The target is bacterial holo-[acyl-carrier-protein] synthase: MAVVALGMDLTRIDRLQATMDRRGQRFLDRIFTAGEQAYCERRAARRATHYAGRFAVKEAVMKVLGTGWRRGVRWVDIEVTREPGQAPQVSLHGRCAEIAAERGIARIHITITHDDPLAAAVAVGESA

The starting nanobody, numbered sequentially along its chain, is: EVQLVESGGGLVQAGGSLRLSCVASGITIKNDVLAWYRQPPGNERDWVATISERRARYADSVKGRFTVSRDNAKNTLYLQMNSLEPEDTATYYCWDVQKQIWGQGTLVTVSS

Co-folded model of the target and the binder:
């Protein structure tokens, strides 16, 4: 097993909040899965922070995959999940999972942190 | 316990056909992105084919000759290999991309 790709992203929490407020639910549905939204909405006091972290993960993972945002690649196909008591994890679906398969990326590890005004994520792609 | 088990490999003459199976236990492969890889003797693993819910993609070297499919009721992934060439000789592995699980491999040998 070897590291074959890295990705990192910084997301301005205030800018994401402004976009969510301006664009409303249609924006949220385009970027975040129902599960991600449920997680973030249950945490109202830091709602925007949690959304920004997940947004940063999706950008960081896209850099690991190396294809950029193009036709067939959807934000919702990179899903952040978190089991109680566990670190956050990423699941790939649709075209993103196909790309990972074609490129031999067997695992993607993530971590998320935040310190106002930024949320940050790192993603590490590991070979089979 | 969770595993993927490949079968159907063997010795076949060039121009022949084989069908590989990959049976999952302990997990459900329904709706997962699944892939076939192969490792020729003395070489690295190469991507062969990927199947998602309604879409299959193939490496250029096998396109038109190989077909990937799945049977969700049997929890099984298949690879139909036609018009086999000696260059197709390899150990074939199945892989569940979402669950990050590899099978043990099945050897395919294509003789001249």
């Amino acid at each position: 097993m070897a590291v074959v790709a890295l990705g990192m992203d910084l997301t301005r929490i205030d800018r994401l909040q402004a976009t969510m407020d301006r664009r409303g639910q249609r924006f949220l549905d385009r970027i975040f899965t129902a599960g991600e939204q449920a997680y973030c909405e249950r945490r109202a006091a830091r709602r925007a922070t949690h959304y920004a972290g997940r947004f940063a993960v999706k950008e960081a993972v896209m850099k690991v995959l190396g294809t950029g945002w193009r036709r067939g690649v959807r934000w919702v196909d990179i899903e952040v999940t978190r089991e109680p008591g566990q670190a956050p994890q990423v699941s790939l679906h649709g075209r993103c999972a196909e790309i990972a398969a074609e490129r031999g990326i067997a695992r993607i590890h993530i971590t998320i942190t935040h310190d106002d005004p930024l949320a940050a994520a790192v993603a590490v792609g590991e070979s089979a | 316990e969770v595993q993927l088990v490949e079968s159907g490999g063997g010795l076949v003459q060039a121009g022949g056909s084989l069908r590989l199976s990959c049976v999952a236990s302990g997990i459900t492969i329904k709706n997962d992105v699944l892939a076939w890889y192969r490792q020729p003797p003395g070489n690295e693993r190469d991507w062969v084919a990927t199947i998602s819910e309604r879409r299959a993609r193939y490496a250029d070297s096998v396109k038109g000759r190989f077909t990937v499919s799945r049977d969700n009721a049997k929890n099984t992934l298949y690879l139909q290999m036609n018009s086999l060439e000696p260059e197709d000789t390899a150990t074939y592995y199945c892989w569940d991309v979402q669950k990050q699980i590899w099978g043990q491999g099945t050897l395919v040998t294509v003789s001249s």

Every structure and ranking here reflects a computer prediction of the interface, and none comes from an experiment.

The first round makes the substitution R57V in the binder's CDR2, and the variant ranks lower than the starting design. Arg57 lies against target Glu102 and forms a salt bridge with it, despite the like charge of target Arg95 nearby. With valine, the binder can no longer be placed reliably. A short, neutral side chain cannot make that ion pair, which probably matters more than any relief from repulsion.

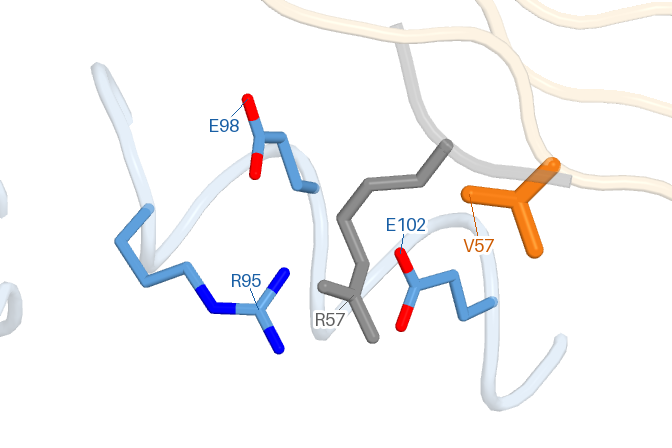
R57V is shown near target Arg95, Glu98 and Glu102, with the old side chain gray, the new one orange and the target's residues blue. The close-ups each come from a single predicted structure, whose polar contacts are dashed; a bond that most other predictions lack is treated as absent in the text.

S52R, also in CDR2, ranks higher than the start and becomes the running best. Ser52 hydrogen-bonds to Glu98 on the target's helix. Arg52 forms a salt bridge with the same glutamate and extends across to target Gly94. Elsewhere, binder Trp47 picks up target Ala101, while binder Trp95 and Val97 each give up some packing. A long, positive side chain seems well matched to this acidic spot.

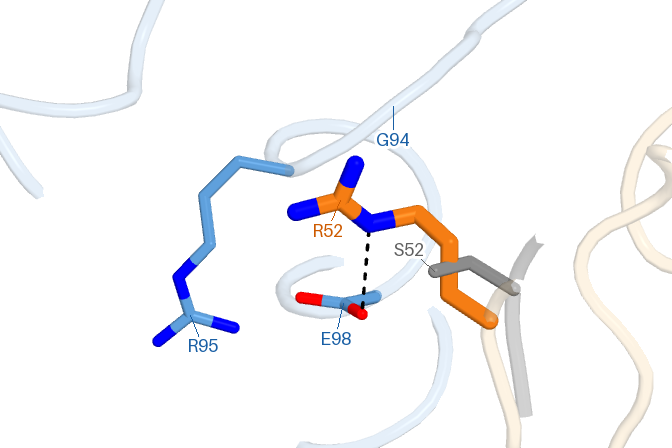
S52R is shown with target Gly94, Arg95 and Glu98.

The next round changes CDR3 with Q98A/Q100Y, which ranks far higher and is carried forward. In the running best, both glutamines only graze the target. Ala98 now makes a backbone hydrogen bond to target Ser91, while Tyr100 hydrogen-bonds to the backbone of target Val90 and rests against Ala106 and Arg107. Tyrosine offers a broad ring with a polar tip, plausibly a good fit for these strands, but the substitutions arrive together and neither can be given the credit alone.

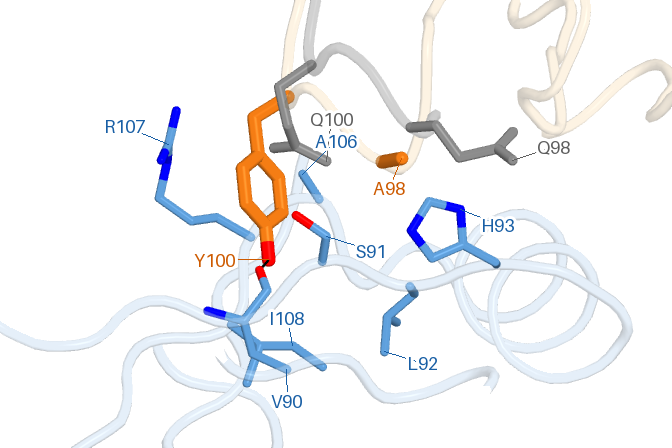
Q98A/Q100Y is shown with target Val90, Ser91, Leu92, His93, Ala106 and Arg107.

With N31T in CDR1, the ranking stays about level and the running best is kept. Neither asparagine nor threonine makes a consistent contact with the target, so exchanging one small polar side chain for another has little to act on.

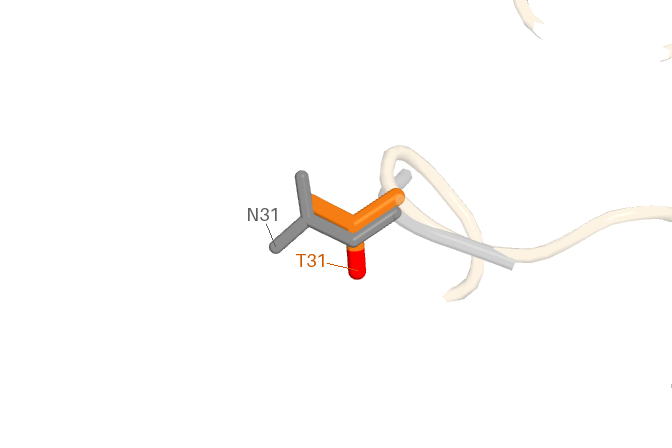
N31T is shown with no target residue close enough to be drawn.

V33W, further along CDR1, ranks far lower. Val33 sits against target Gly94, Ala97 and Glu98, and the tryptophan variant has no dependable binding pose. Glycine and alanine let a partner come very close to the helix backbone, so the likely problem is that there is room for a compact valine but not for an indole.

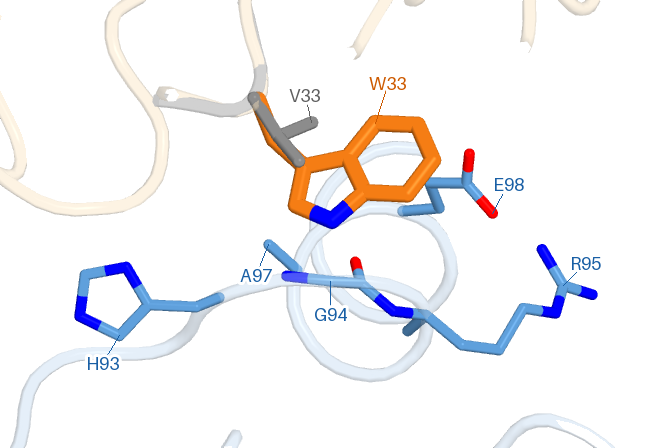
V33W is shown laid onto the earlier design's pose, with target His93, Gly94, Ala97 and Glu98.

R55P/Y100P puts prolines into CDR2 and CDR3 and ranks far below the running best. Position 55 has no consistent target contact here, before or after. At position 100, proline loses tyrosine's hydrogen bond to target Val90 and only skims Ala106 and Arg107. That is the visible damage, although either proline could also distort its loop, and this round cannot separate the effects.

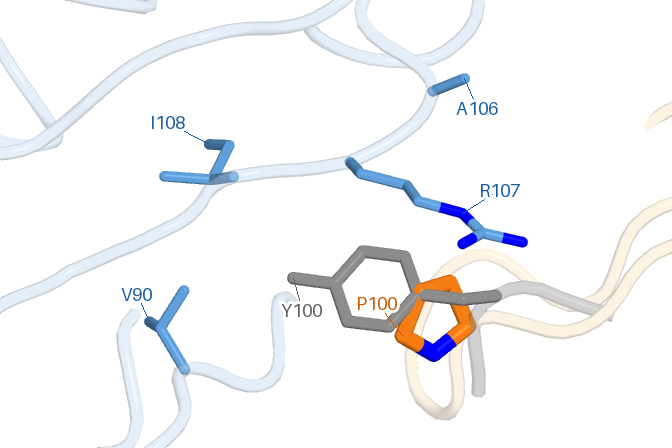
Y100P is shown with target Val90, Ala106, Arg107 and Ile108.

Tried alone, R55K leaves the ranking essentially unchanged and is not adopted. Lysine keeps the positive charge and, like the arginine in this comparison, finds no regular partner on the target. Binder Trp47 gains contact with target Ala101, but without any evident benefit.

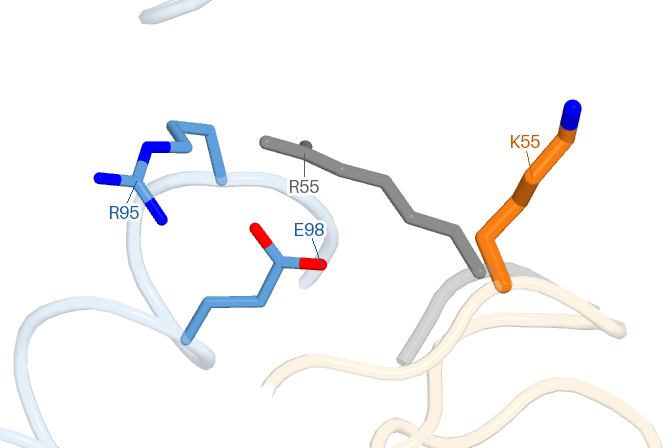
R55K is shown near target Arg95 and Glu98.

T50N in CDR2 ranks higher, giving a new running best that also carries Arg52, Ala98 and Tyr100. Thr50 simply leans on target Glu98, whereas Asn50 hydrogen-bonds to target Glu102, a turn further along the helix. Binder Trp47 also settles against target Ala101. The amide can serve a carboxylate while adding little bulk, which may explain the gain.

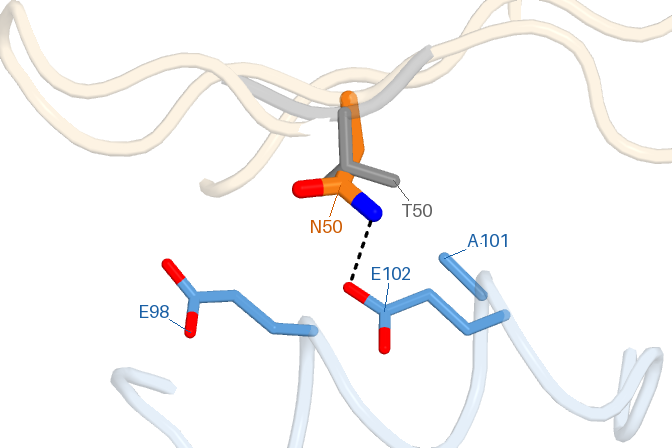
T50N is shown with target Glu98, Ala101 and Glu102.

The variant with Y100E ranks far lower. Glutamate forms a salt bridge with target Arg107 and stays in contact with it, but tyrosine's hydrogen bond to the target Val90 backbone and its packing against Ala106 both disappear. Complementary charge is apparently a poor exchange for a side chain that spans these neighboring parts of the target.

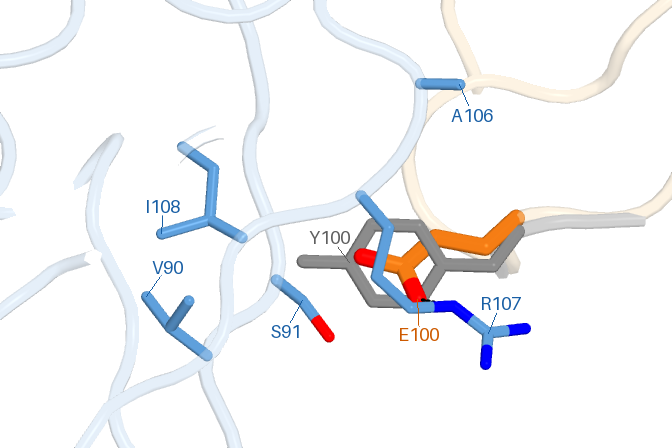
Y100E is shown with target Val90, Ser91, Ala106, Arg107 and Ile108.

N50R ranks lower than the running best. In place of asparagine's hydrogen bond, Arg50 forms salt bridges with target Glu98 and Glu102 and touches Ala101, and several other binder residues gain packing. However, it also comes close to the positive target Arg95, binder Arg55 loses the salt bridge to Glu98 that it has in the running best, and binder Trp47 leaves Ala101. With arginines already at binder positions 52, 55 and 57, another probably crowds the patch and competes for the same glutamates.

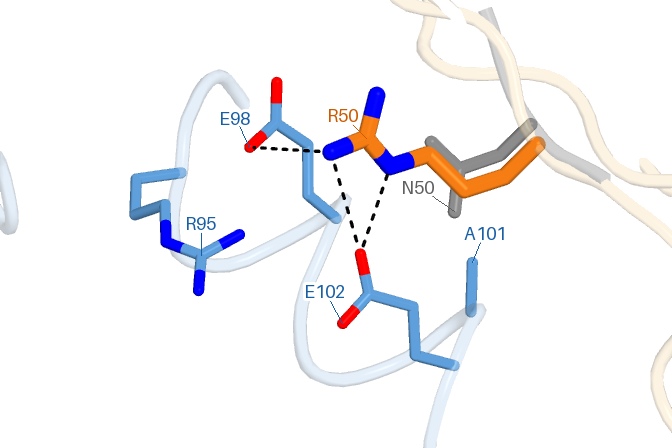
N50R is shown with target Arg95, Glu98, Ala101 and Glu102.

R55H makes no appreciable difference to the ranking, so Arg55 stays. Histidine gives up the salt bridge to target Glu98 and only brushes that residue, while framework Arg45 gains a contact with target Ala128. The Arg55 ion pair comes and goes between predictions, and it seems to contribute little.

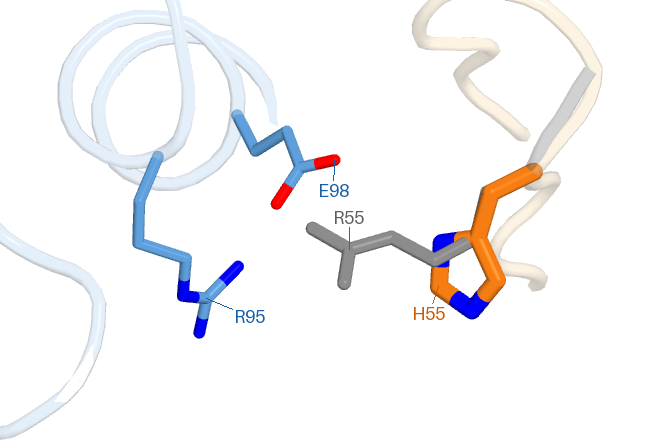
R55H is shown near target Arg95 and Glu98.

Combined as N50S/R55H, the next substitutions again rank about even with the running best, which is retained. Ser50 lacks the hydrogen bond to target Glu102 and just reaches Ala101, and His55 has no lasting contact. Binder Arg57 adds packing against target Glu98, and binder Arg45 against Ala128, perhaps in compensation. The Asn50 hydrogen bond is therefore dispensable in this combination, so it may not be the whole reason asparagine outranks threonine.

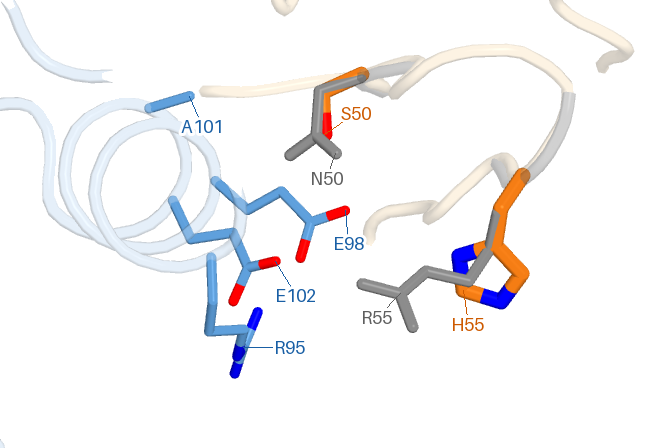
N50S/R55H is shown with target Arg95, Glu98, Ala101 and Glu102.

R57M ranks lower. Methionine has much of arginine's length and avoids the like charge of target Arg95, but it cannot form the salt bridge to Glu102 and makes only slight contact there. Binder Tyr37 gains a contact with target Ala128, which does not make up the difference. Taken with the valine result, this suggests that position 57 needs charge as well as reach.

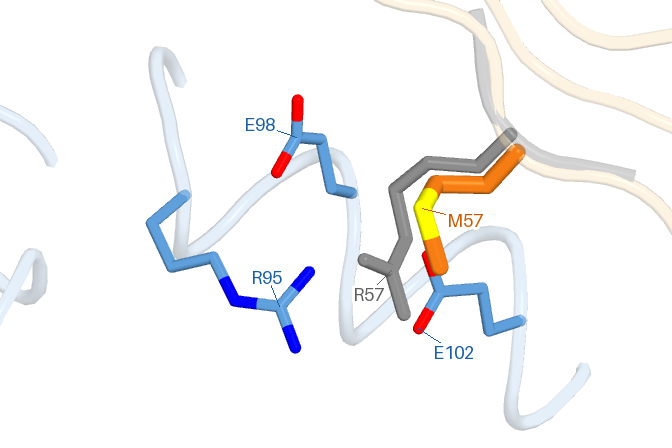
R57M is shown with target Arg95, Glu98 and Glu102.

With V33P, the design ranks far lower. Valine's packing against target Ala97 and Glu98 gives way to a complex whose arrangement is uncertain. Proline is about the size of valine, so bulk is an unlikely cause; its ring restricts the backbone and removes an amide hydrogen, which may upset the end of CDR1. Both replacements point to a position sensitive to exact shape.

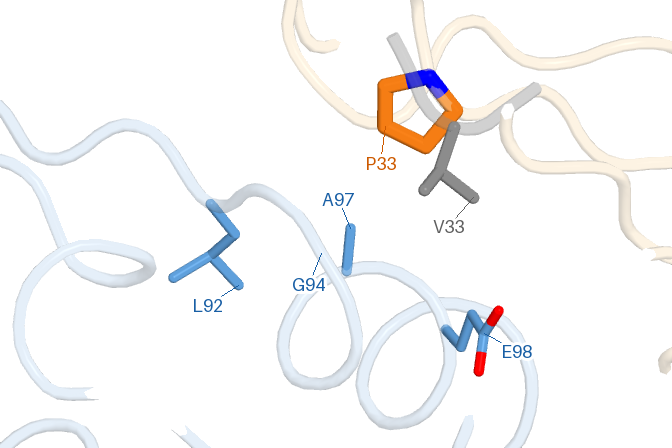
V33P is shown with target Leu92, Gly94, Ala97 and Glu98.

R52K keeps the positive charge and ranks lower. In the running best, Arg52 lies against target Gly94 and Glu98, though its earlier salt bridge is no longer seen, and lysine touches the same residues. The contacts do not explain the difference. Since arginine outranks both serine and lysine, its broad, flat guanidinium group may count for more than charge alone.

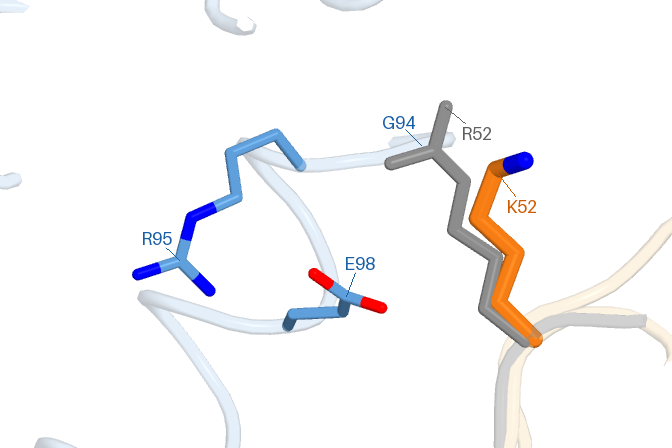
R52K is shown with target Gly94, Arg95 and Glu98.

R57P ranks far lower than the running best. Proline loses the salt bridge to target Glu102 and keeps only a glancing contact. The disturbance also spreads, as binder Asn50 loses its hydrogen bond to Glu102 and binder Trp47 comes away from target Ala101. A backbone distortion on top of the missing charge would explain why this costs more than valine or methionine.

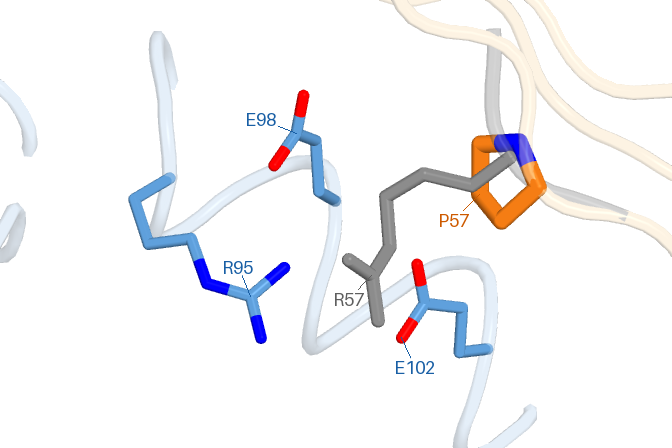
R57P is shown with target Arg95, Glu98 and Glu102.

Back in CDR3, A98I ranks far lower. Ala98 by now only lightly touches target Ser91, Leu92 and His93, whereas isoleucine makes firmer contact with His93. The contacts alone do not account for so large a drop. One possibility is that a bulky, beta-branched side chain keeps CDR3 from lying close to the target strand, which would fit with the longer glutamine also being absent from the higher-ranking designs.

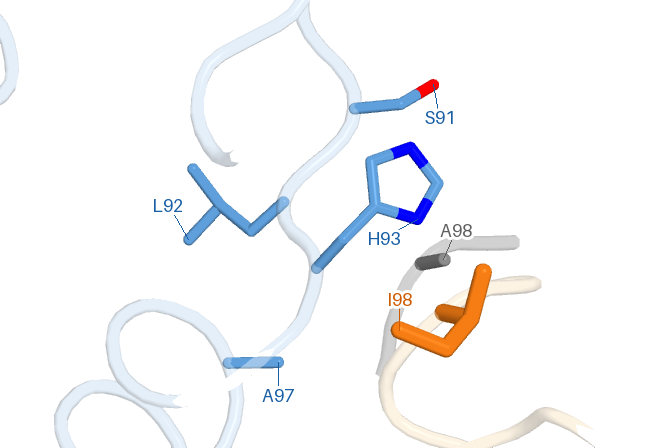
A98I is shown with target Ser91, Leu92, His93 and Ala97.

Y100M also ranks far lower. Methionine lies against target Arg107 and Ile108, but lacks tyrosine's contact with Ala106 and its hydrogen bond to the Val90 backbone; binder Trp47 loses target Ala101 as well. A flexible hydrophobic chain does not seem to replace a rigid ring bearing a hydroxyl. Like glutamate, methionine isolates the importance of Tyr100, though neither separates the value of the ring from that of the hydrogen bond.

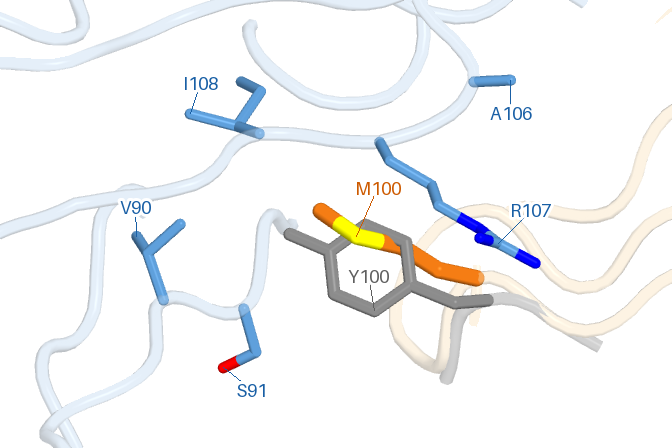
Y100M is shown with target Val90, Ser91, Ala106, Arg107 and Ile108.

The best design overall carries T50N/S52R/Q98A/Q100Y. It ranks far higher than the start, and its interface is predicted with confidence.

Its sequence is: EVQLVESGGGLVQAGGSLRLSCVASGITIKNDVLAWYRQPPGNERDWVANIRERRARYADSVKGRFTVSRDNAKNTLYLQMNSLEPEDTATYYCWDVAKYIWGQGTLVTVSS

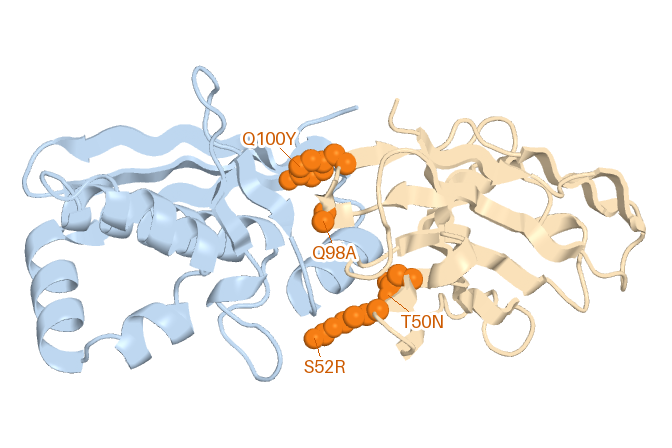
The whole final complex is shown with the target pale blue, the binder pale orange and the side chains that differ from the start as orange spheres.

The predictions favor a binder that engages both the target's acidic helix and the strands beside it. Facing target Glu98 and Glu102, they prefer arginine at binder positions 52 and 57 and a small polar residue at 50, where asparagine is the best-supported choice. Binder position 33 does best as a compact valine against target Ala97 and Glu98. In CDR3, they favor a small alanine at 98 and tyrosine at 100, which bonds to the target Val90 backbone and covers Ala106 and Arg107.

Around these, binder Tyr37 hydrogen-bonds to the backbone of target Ala101 and Gly104, while binder Trp47, Trp95, Val97 and Trp102 supply packing, although none of these is tested by substitution. Binder position 31 accepts threonine, and 55 accepts lysine or histidine. The predictions argue against extra bulk at 33 or 98, proline at 33 or 57, a neutral residue at 57, lysine at 52, another arginine at 50, and giving up Tyr100, even for a salt bridge.